# Single swaps in a minibinder against PemK

The target was the growth inhibitor PemK from Pseudomonadota.

Target sequence: MALPTPAPGLVISYAYLWRDQAGAGAEEGRKDRPCAIVLTTRDDEGDTVVYVAPITHSRPEGDHTAVALPPGVKRRLGLDAAASWIITRELNRFVWPGYDLRPVSRDKPDVFAWGFLPVELLEAVKRAVAAHQRAKRLRAVDRG

Starting minibinder: MSSRARRRYERKLRIAAGLFVAQVLPPGTSEEEAEAQFRSLKPDPRPEDFRTAKRIVRRRLAQ

All structures described here were computed rather than measured, as was every gain, loss or lack of change in binding.

## E33F

The first mutant carried E33F in the binder's second helix, where the glutamate had formed a salt bridge with target K136. It would seem that the swap left predicted affinity far lower, and the starting design remained the baseline. The mutant could not be placed reliably on the target. Phenylalanine cannot form a salt bridge, so the loss of that charge pair was a plausible cause.

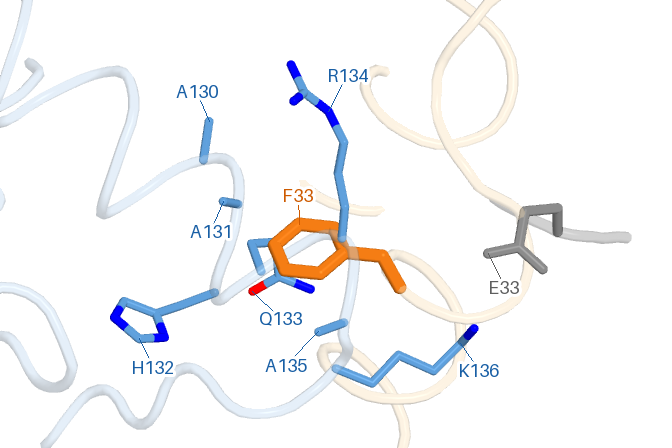
E33F laid onto the baseline pose near target Q133, R134 and K136, with the old side chain gray, the new one orange and target residues blue. Dashes in these pictures mark polar contacts in a single prediction; the description keeps to bonds found in a majority of the models.

## A16G

Binder A16, in the first helix, lay against target V49 and hydrogen-bonded through its backbone to target Y51. With A16G adopted, the target was predicted to be held far more tightly, and this mutant became the baseline. Glycine kept the backbone bond and gave up the V49 contact. Binder K12 gained contact with target V95 while losing a salt bridge to target D43. Although glycine usually destabilizes helices, removing the methyl group may have let this one settle closer to the target's strands.

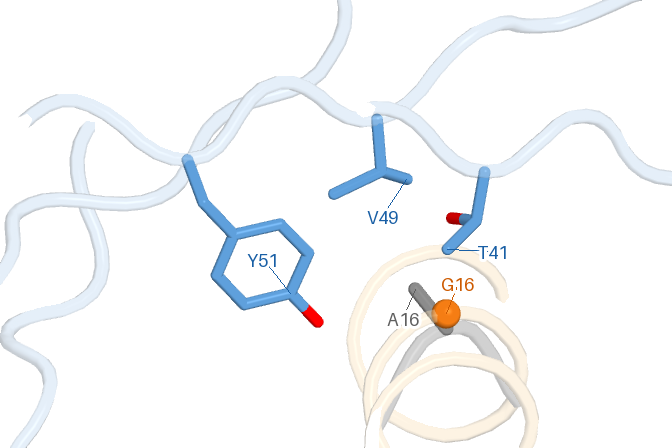
A16G with target T41, V49 and Y51.

## Y9V

Y9, in the binder's first helix, hydrogen-bonded to the backbone of target V95 and R143 and rested against V95 and G144. In the model, the Y9V mutant's engagement with the target remained about steady, and the swap was not kept. Valine only grazed V95 and G144. New contacts elsewhere may have compensated: binder M1 reached target Y99, and binder R8 and R11 formed salt bridges with target D47 and E45, respectively.

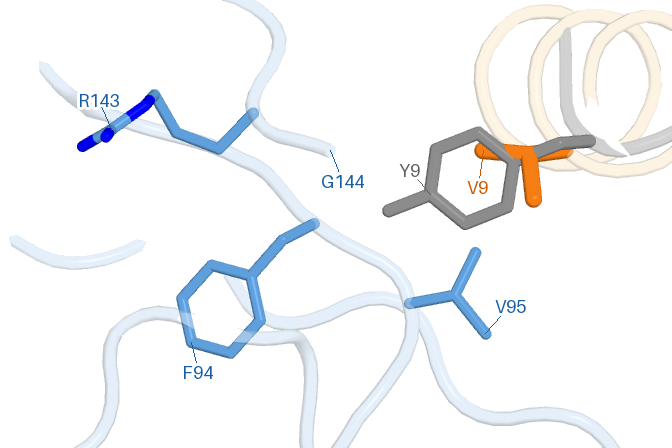
Y9V with target F94, V95, R143 and G144.

## V21E

The V21E swap replaced a first-helix valine that made only glancing contact with target Q133. The mutant was a far weaker predicted hit than the baseline and was set aside. No dependable binding arrangement emerged. So light a contact did not explain the result, although a charge at this position could have disturbed the binder's own packing.

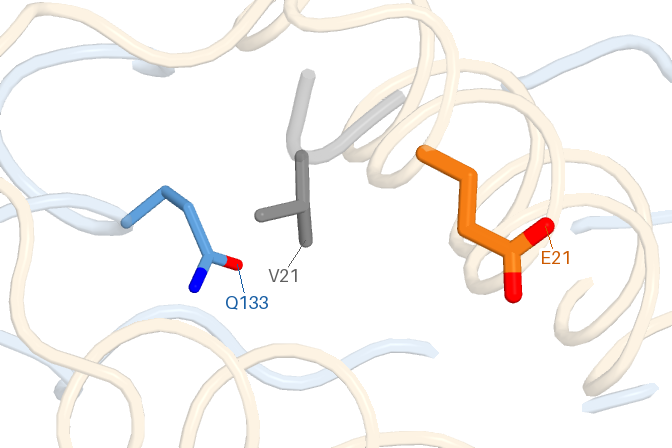
V21E laid onto the baseline pose beside target Q133.

## K12I

Binder K12, in the first helix, formed salt bridges with target E45 and D47 and lay along D47 and V95. K12I appeared to leave computed affinity far lower, so the lysine stayed. The position of the mutant on the target was uncertain. Isoleucine could in principle offer V95 a nonpolar surface, but it had no charge for the acidic patch, which was probably the more important role.

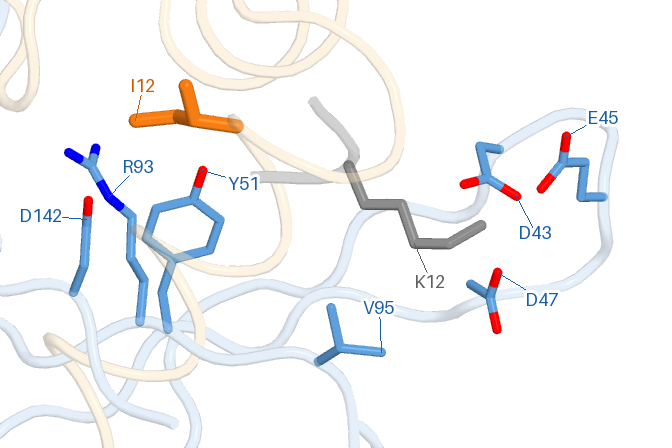
K12I laid onto the baseline pose near target D43, E45, D47 and V95.

## Q37D

Q37, in the binder's second helix, hydrogen-bonded to target Q133 and to the backbone of R134, and it nestled against R134 and K136. Had Q37D been adopted, the target would have been held far more weakly, according to the prediction. The baseline was retained, and the mutant yielded no trustworthy complex. Aspartate is shorter than glutamine and its side chain cannot donate hydrogen bonds, a deficit that the nearby positive charges apparently did not offset.

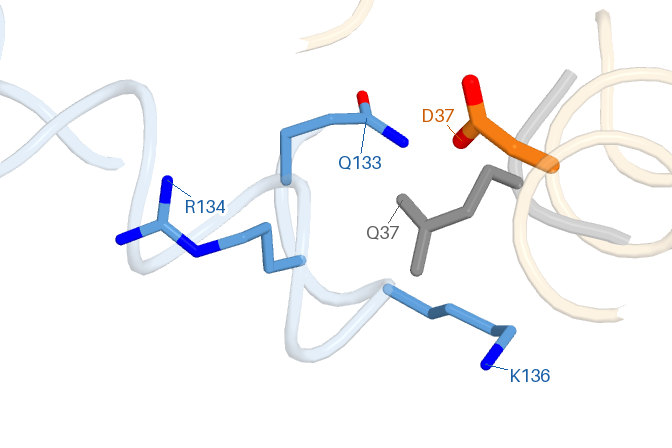
Q37D laid onto the baseline pose near target Q133, R134 and K136.

## K12E

K12E reversed the charge of the binder lysine that paired with target E45 and D47 and touched V95. The mutant's modelled engagement with the target faded sharply, and the baseline stood. Its docking was too uncertain for contacts to be assigned. A carboxylate would be repelled by the acidic patch, and together with K12I the result suggested a need for positive charge here.

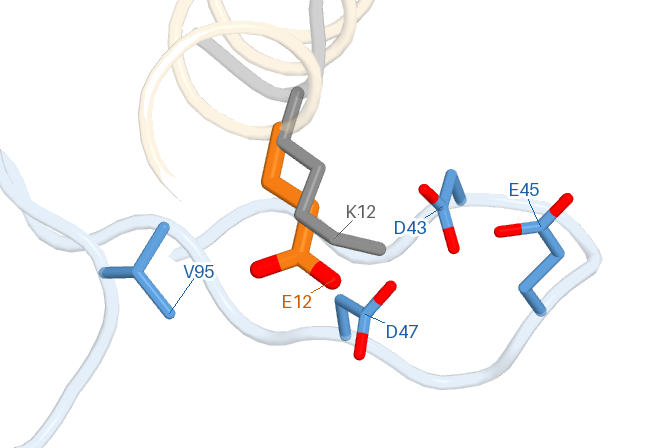
K12E with target D43, E45, D47 and V95.

## Y9F

Y9F removed only the hydroxyl from the binder tyrosine that hydrogen-bonded to the backbone of target V95 and R143. This mutant was predicted to be a far weaker hit than the baseline and was dropped. It lacked a well-defined binding mode. The lost hydrogen bonds could not be the whole explanation, since valine had been tolerated without them. Perhaps a bulky ring suited this site only when it could also bond to the backbone.

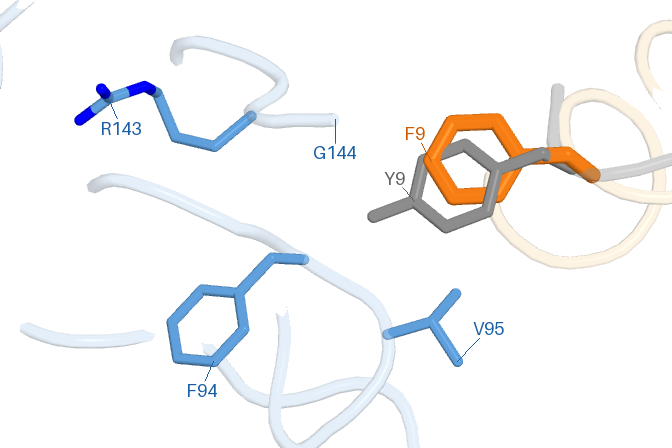
Y9F with target F94, V95, R143 and G144.

## S40E

Binder S40, in the second helix, hydrogen-bonded to target Q133 and sat against K136. It would seem that S40E left predicted affinity much lower, and serine was retained. The model did not settle on a convincing complex. Glutamate might have been expected to pair with K136, but it may have been too large for the space, and it could not donate a hydrogen bond as serine can.

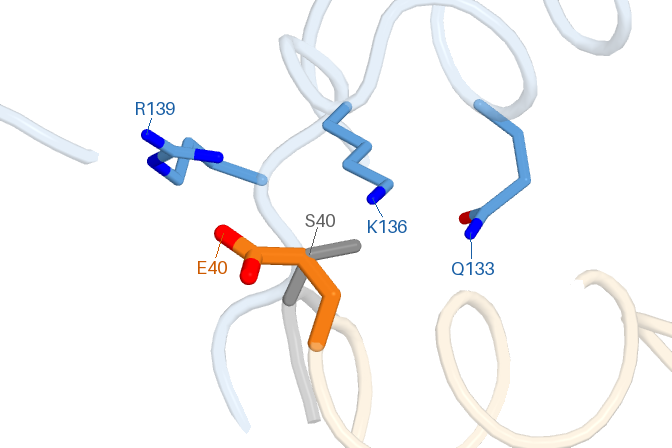
S40E with target Q133, K136 and R139.

## V24N

V24, in the binder's first helix, fitted against target A130 and Q133 and hydrogen-bonded through its backbone to R134. With V24N in place, the target was expected to be held far more weakly, so the baseline did not change. Asparagine merely brushed target L39, A130 and R134. Binder Q37 lost its contact with target K136, although binder K12 regained the salt bridge to target D43. A polar amide was probably a poor substitute for valine on this partly nonpolar surface.

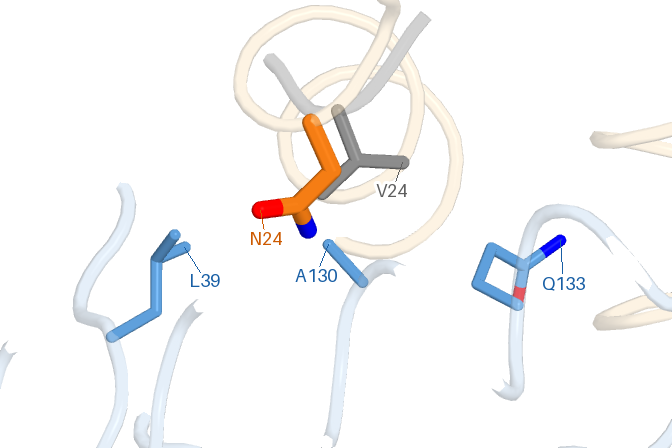
V24N with target L39, A130 and Q133.

## F38M

F38M changed a residue in the binder's second helix that had no persistent contact with the target. The mutant's predicted engagement intensified, and it became the baseline, carrying A16G and F38M. Methionine also stayed clear of the target, but binder K42 gained contact with target R93. The benefit was presumably indirect, perhaps because a more flexible side chain adjusted the packing of the helix and the following loop.

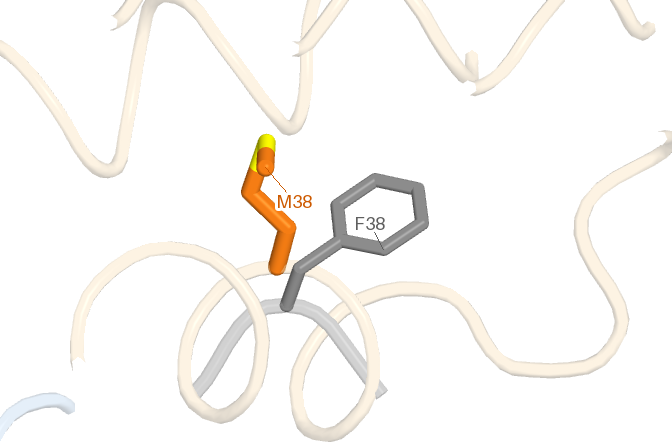
F38M, with no target residue close enough to be drawn.

## F20Y

Binder F20, in the first helix, sat in a largely hydrophobic pocket formed by target L39, Y51, L91, Q133 and L138. The F20Y mutant was a far weaker computed hit than the baseline and was not carried forward. It could not be docked with any certainty. The added hydroxyl may have crowded the pocket or been buried without a hydrogen-bonding partner.

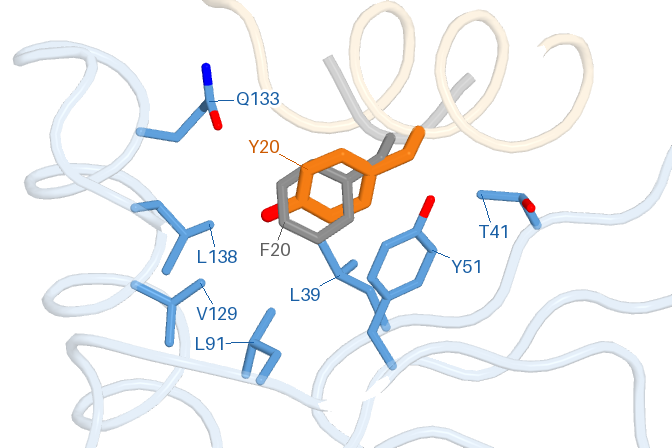
F20Y laid onto the baseline pose among target L39, Y51, L91, Q133 and L138.

## Y9A

Y9A truncated the binder tyrosine that bonded to the backbone of target V95 and R143 and lay against both residues and G144. The swap appeared to leave predicted affinity lower, and tyrosine stayed. Alanine scarcely reached V95, and the backbone hydrogen bonds from binder A17 to target Y51 and binder L41 to target R93 disappeared. Binder M1, K12 and L13 gained contacts with target Y99, D43 and R93, respectively, evidently without making up the loss. With valine neutral and phenylalanine worse than alanine, side-chain size alone did not explain this position.

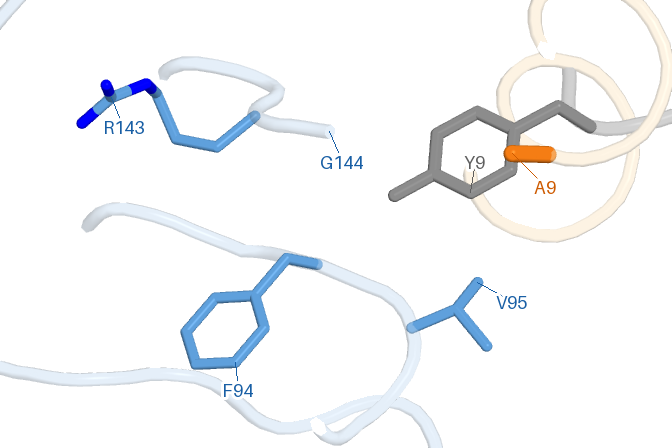
Y9A with target F94, V95, R143 and G144.

## E10S

E10, in the binder's first helix, lay close to the like charge of target D142. Had E10S been adopted, the modelled hold on the target would have been far weaker, and the baseline was kept. Serine made no lasting target contact, while binder K12 picked up a salt bridge with target D43. These changes looked favorable and did not explain the outcome. Glutamate may instead have stabilized the binder's arginine-rich helix, a role for which serine is poorly suited.

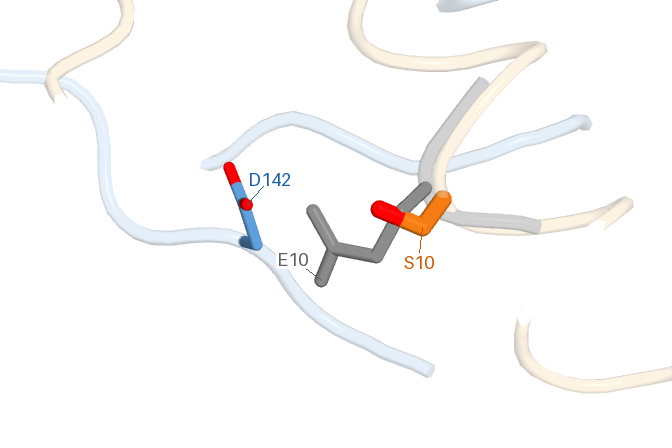
E10S with target D142.

## L19F

Binder L19, in the first helix, rested on target T41. The L19F mutant's computed engagement with the target fell away steeply, and leucine was retained. No credible arrangement of the complex was obtained. Both side chains are hydrophobic, so shape was the likelier problem, with the rigid ring perhaps too bulky to lie against this strand.

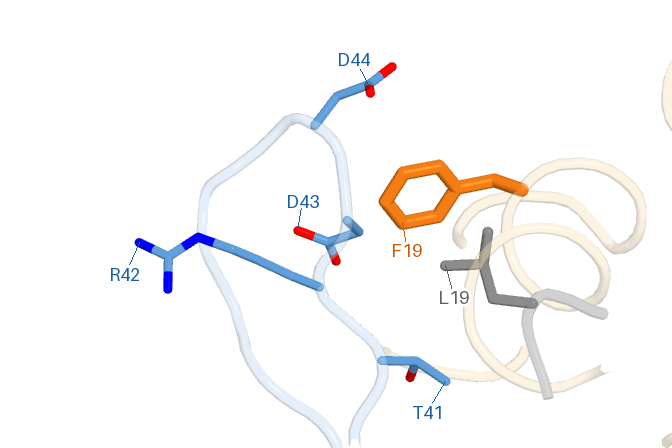
L19F laid onto the baseline pose near target T41, R42, D43 and D44.

## K12F

In this baseline, binder K12 formed a salt bridge with target D47 and lay against D47 and V95. The K12F mutant was predicted to be a far weaker hit, leaving the baseline in place. Its placement on the target was unresolved. Like isoleucine and glutamate, phenylalanine removed the positive charge, which strengthened the inference that the acidic patch needed a cationic partner.

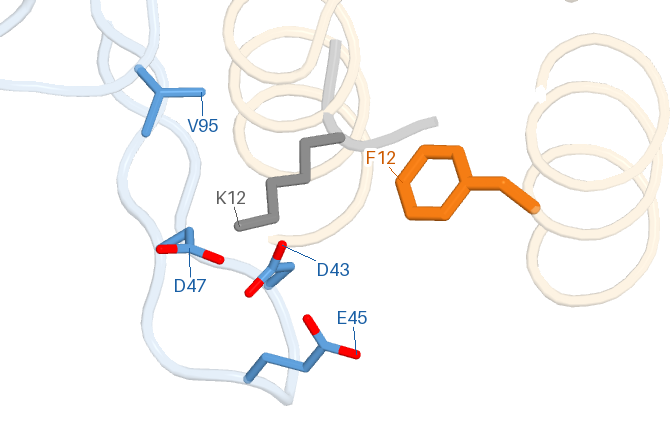
K12F laid onto the baseline pose near target D43, E45, D47 and V95.

## L13K

L13, in the binder's first helix, made contact with target V49, F94 and D142. It would seem that L13K left computed affinity far lower, and the swap was discarded. Lysine touched only D142 and formed no salt bridge with it, and binder K42 lost its contact with target R93. The hydrophobic contacts with V49 and F94 were probably worth more than a positive charge near the aspartate.

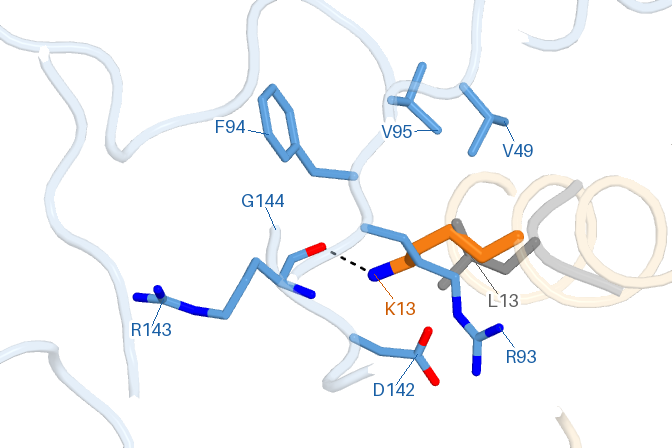
L13K with target V49, R93, F94 and D142.

## R59N

R59N altered the binder's third helix at a position with no sustained target contact. With this swap, the target was predicted to be held far more weakly, so arginine remained. The mutant had no reliable bound structure, and the contacts offered no explanation. Asparagine's low helix propensity, or the loss of long-range attraction to acidic target residues, may have contributed.

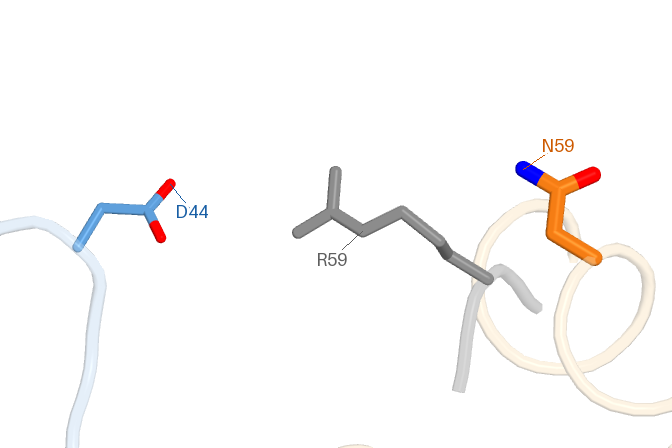
R59N laid onto the baseline pose with target D44.

## P45A

Binder P45 lay in the loop between the second and third helices and had no regular contact with the target. The P45A mutant's engagement intensified in the prediction, and it became the baseline. Alanine likewise stayed off the target. Binder V21 and P26 gained contacts with target Q133 and R134, respectively, and binder E10 no longer lay close to target D142. Binder F20 lost its contact with Q133, and binder V24 its backbone bond to R134. Releasing the proline's constraint may have allowed the binder to reseat.

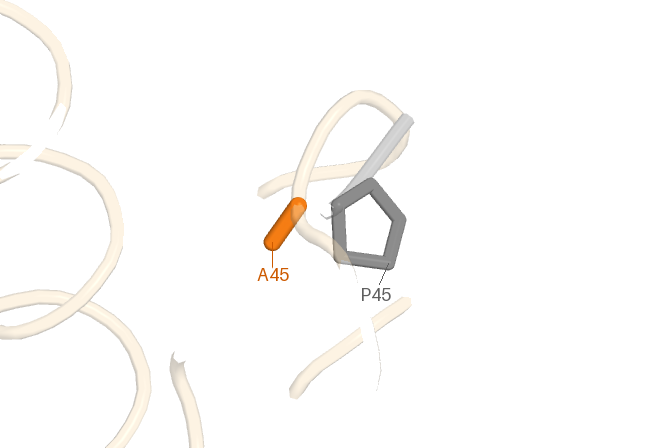
P45A, with no target residue near enough to be drawn.

## Final design and interface preferences

The best design combined A16G, F38M and P45A. Its predicted binding was far stronger than that of the starting design, and its interface was modelled with confidence.

Final sequence: MSSRARRRYERKLRIGAGLFVAQVLPPGTSEEEAEAQMRSLKPDARPEDFRTAKRIVRRRLAQ

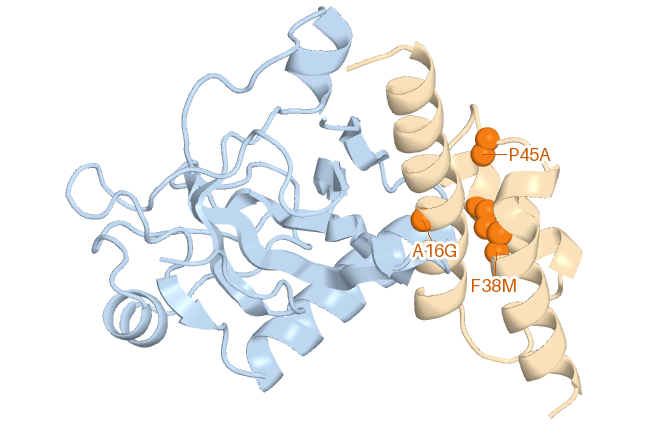
The whole final complex, with the target pale blue, the binder pale orange and side chains that differ from the start as orange spheres.

Along the binder's first helix, the predictions favored a hydrophobic face: leucine at 13 against target V49 and F94, leucine at 19 on T41, phenylalanine at 20 among L39, Y51, L91 and L138, and valine at 21 and 24 by the target helix bearing A130 and Q133. Glycine was preferred to alanine at binder position 16, opposite target Y51. Binder position 12 called for a positive side chain facing target D43, E45 and D47. At binder position 9, tyrosine bonded to the target backbone, and valine was the only tolerated substitute tested.

On the second helix, the predictions favored polar partners for target Q133, R134 and K136: glutamate at binder position 33, an amide at 37 and a small hydroxyl at 40. Away from the interface, methionine at 38 and alanine at 45 helped, probably indirectly, while binder E10 and R59 were best left alone.

The swaps to avoid, by these predictions, were those that put polar or charged groups on the hydrophobic face, enlarged binder L19, F20 or S40, shortened Q37 to an acid, or removed the charge that K12 or E33 presented to the target.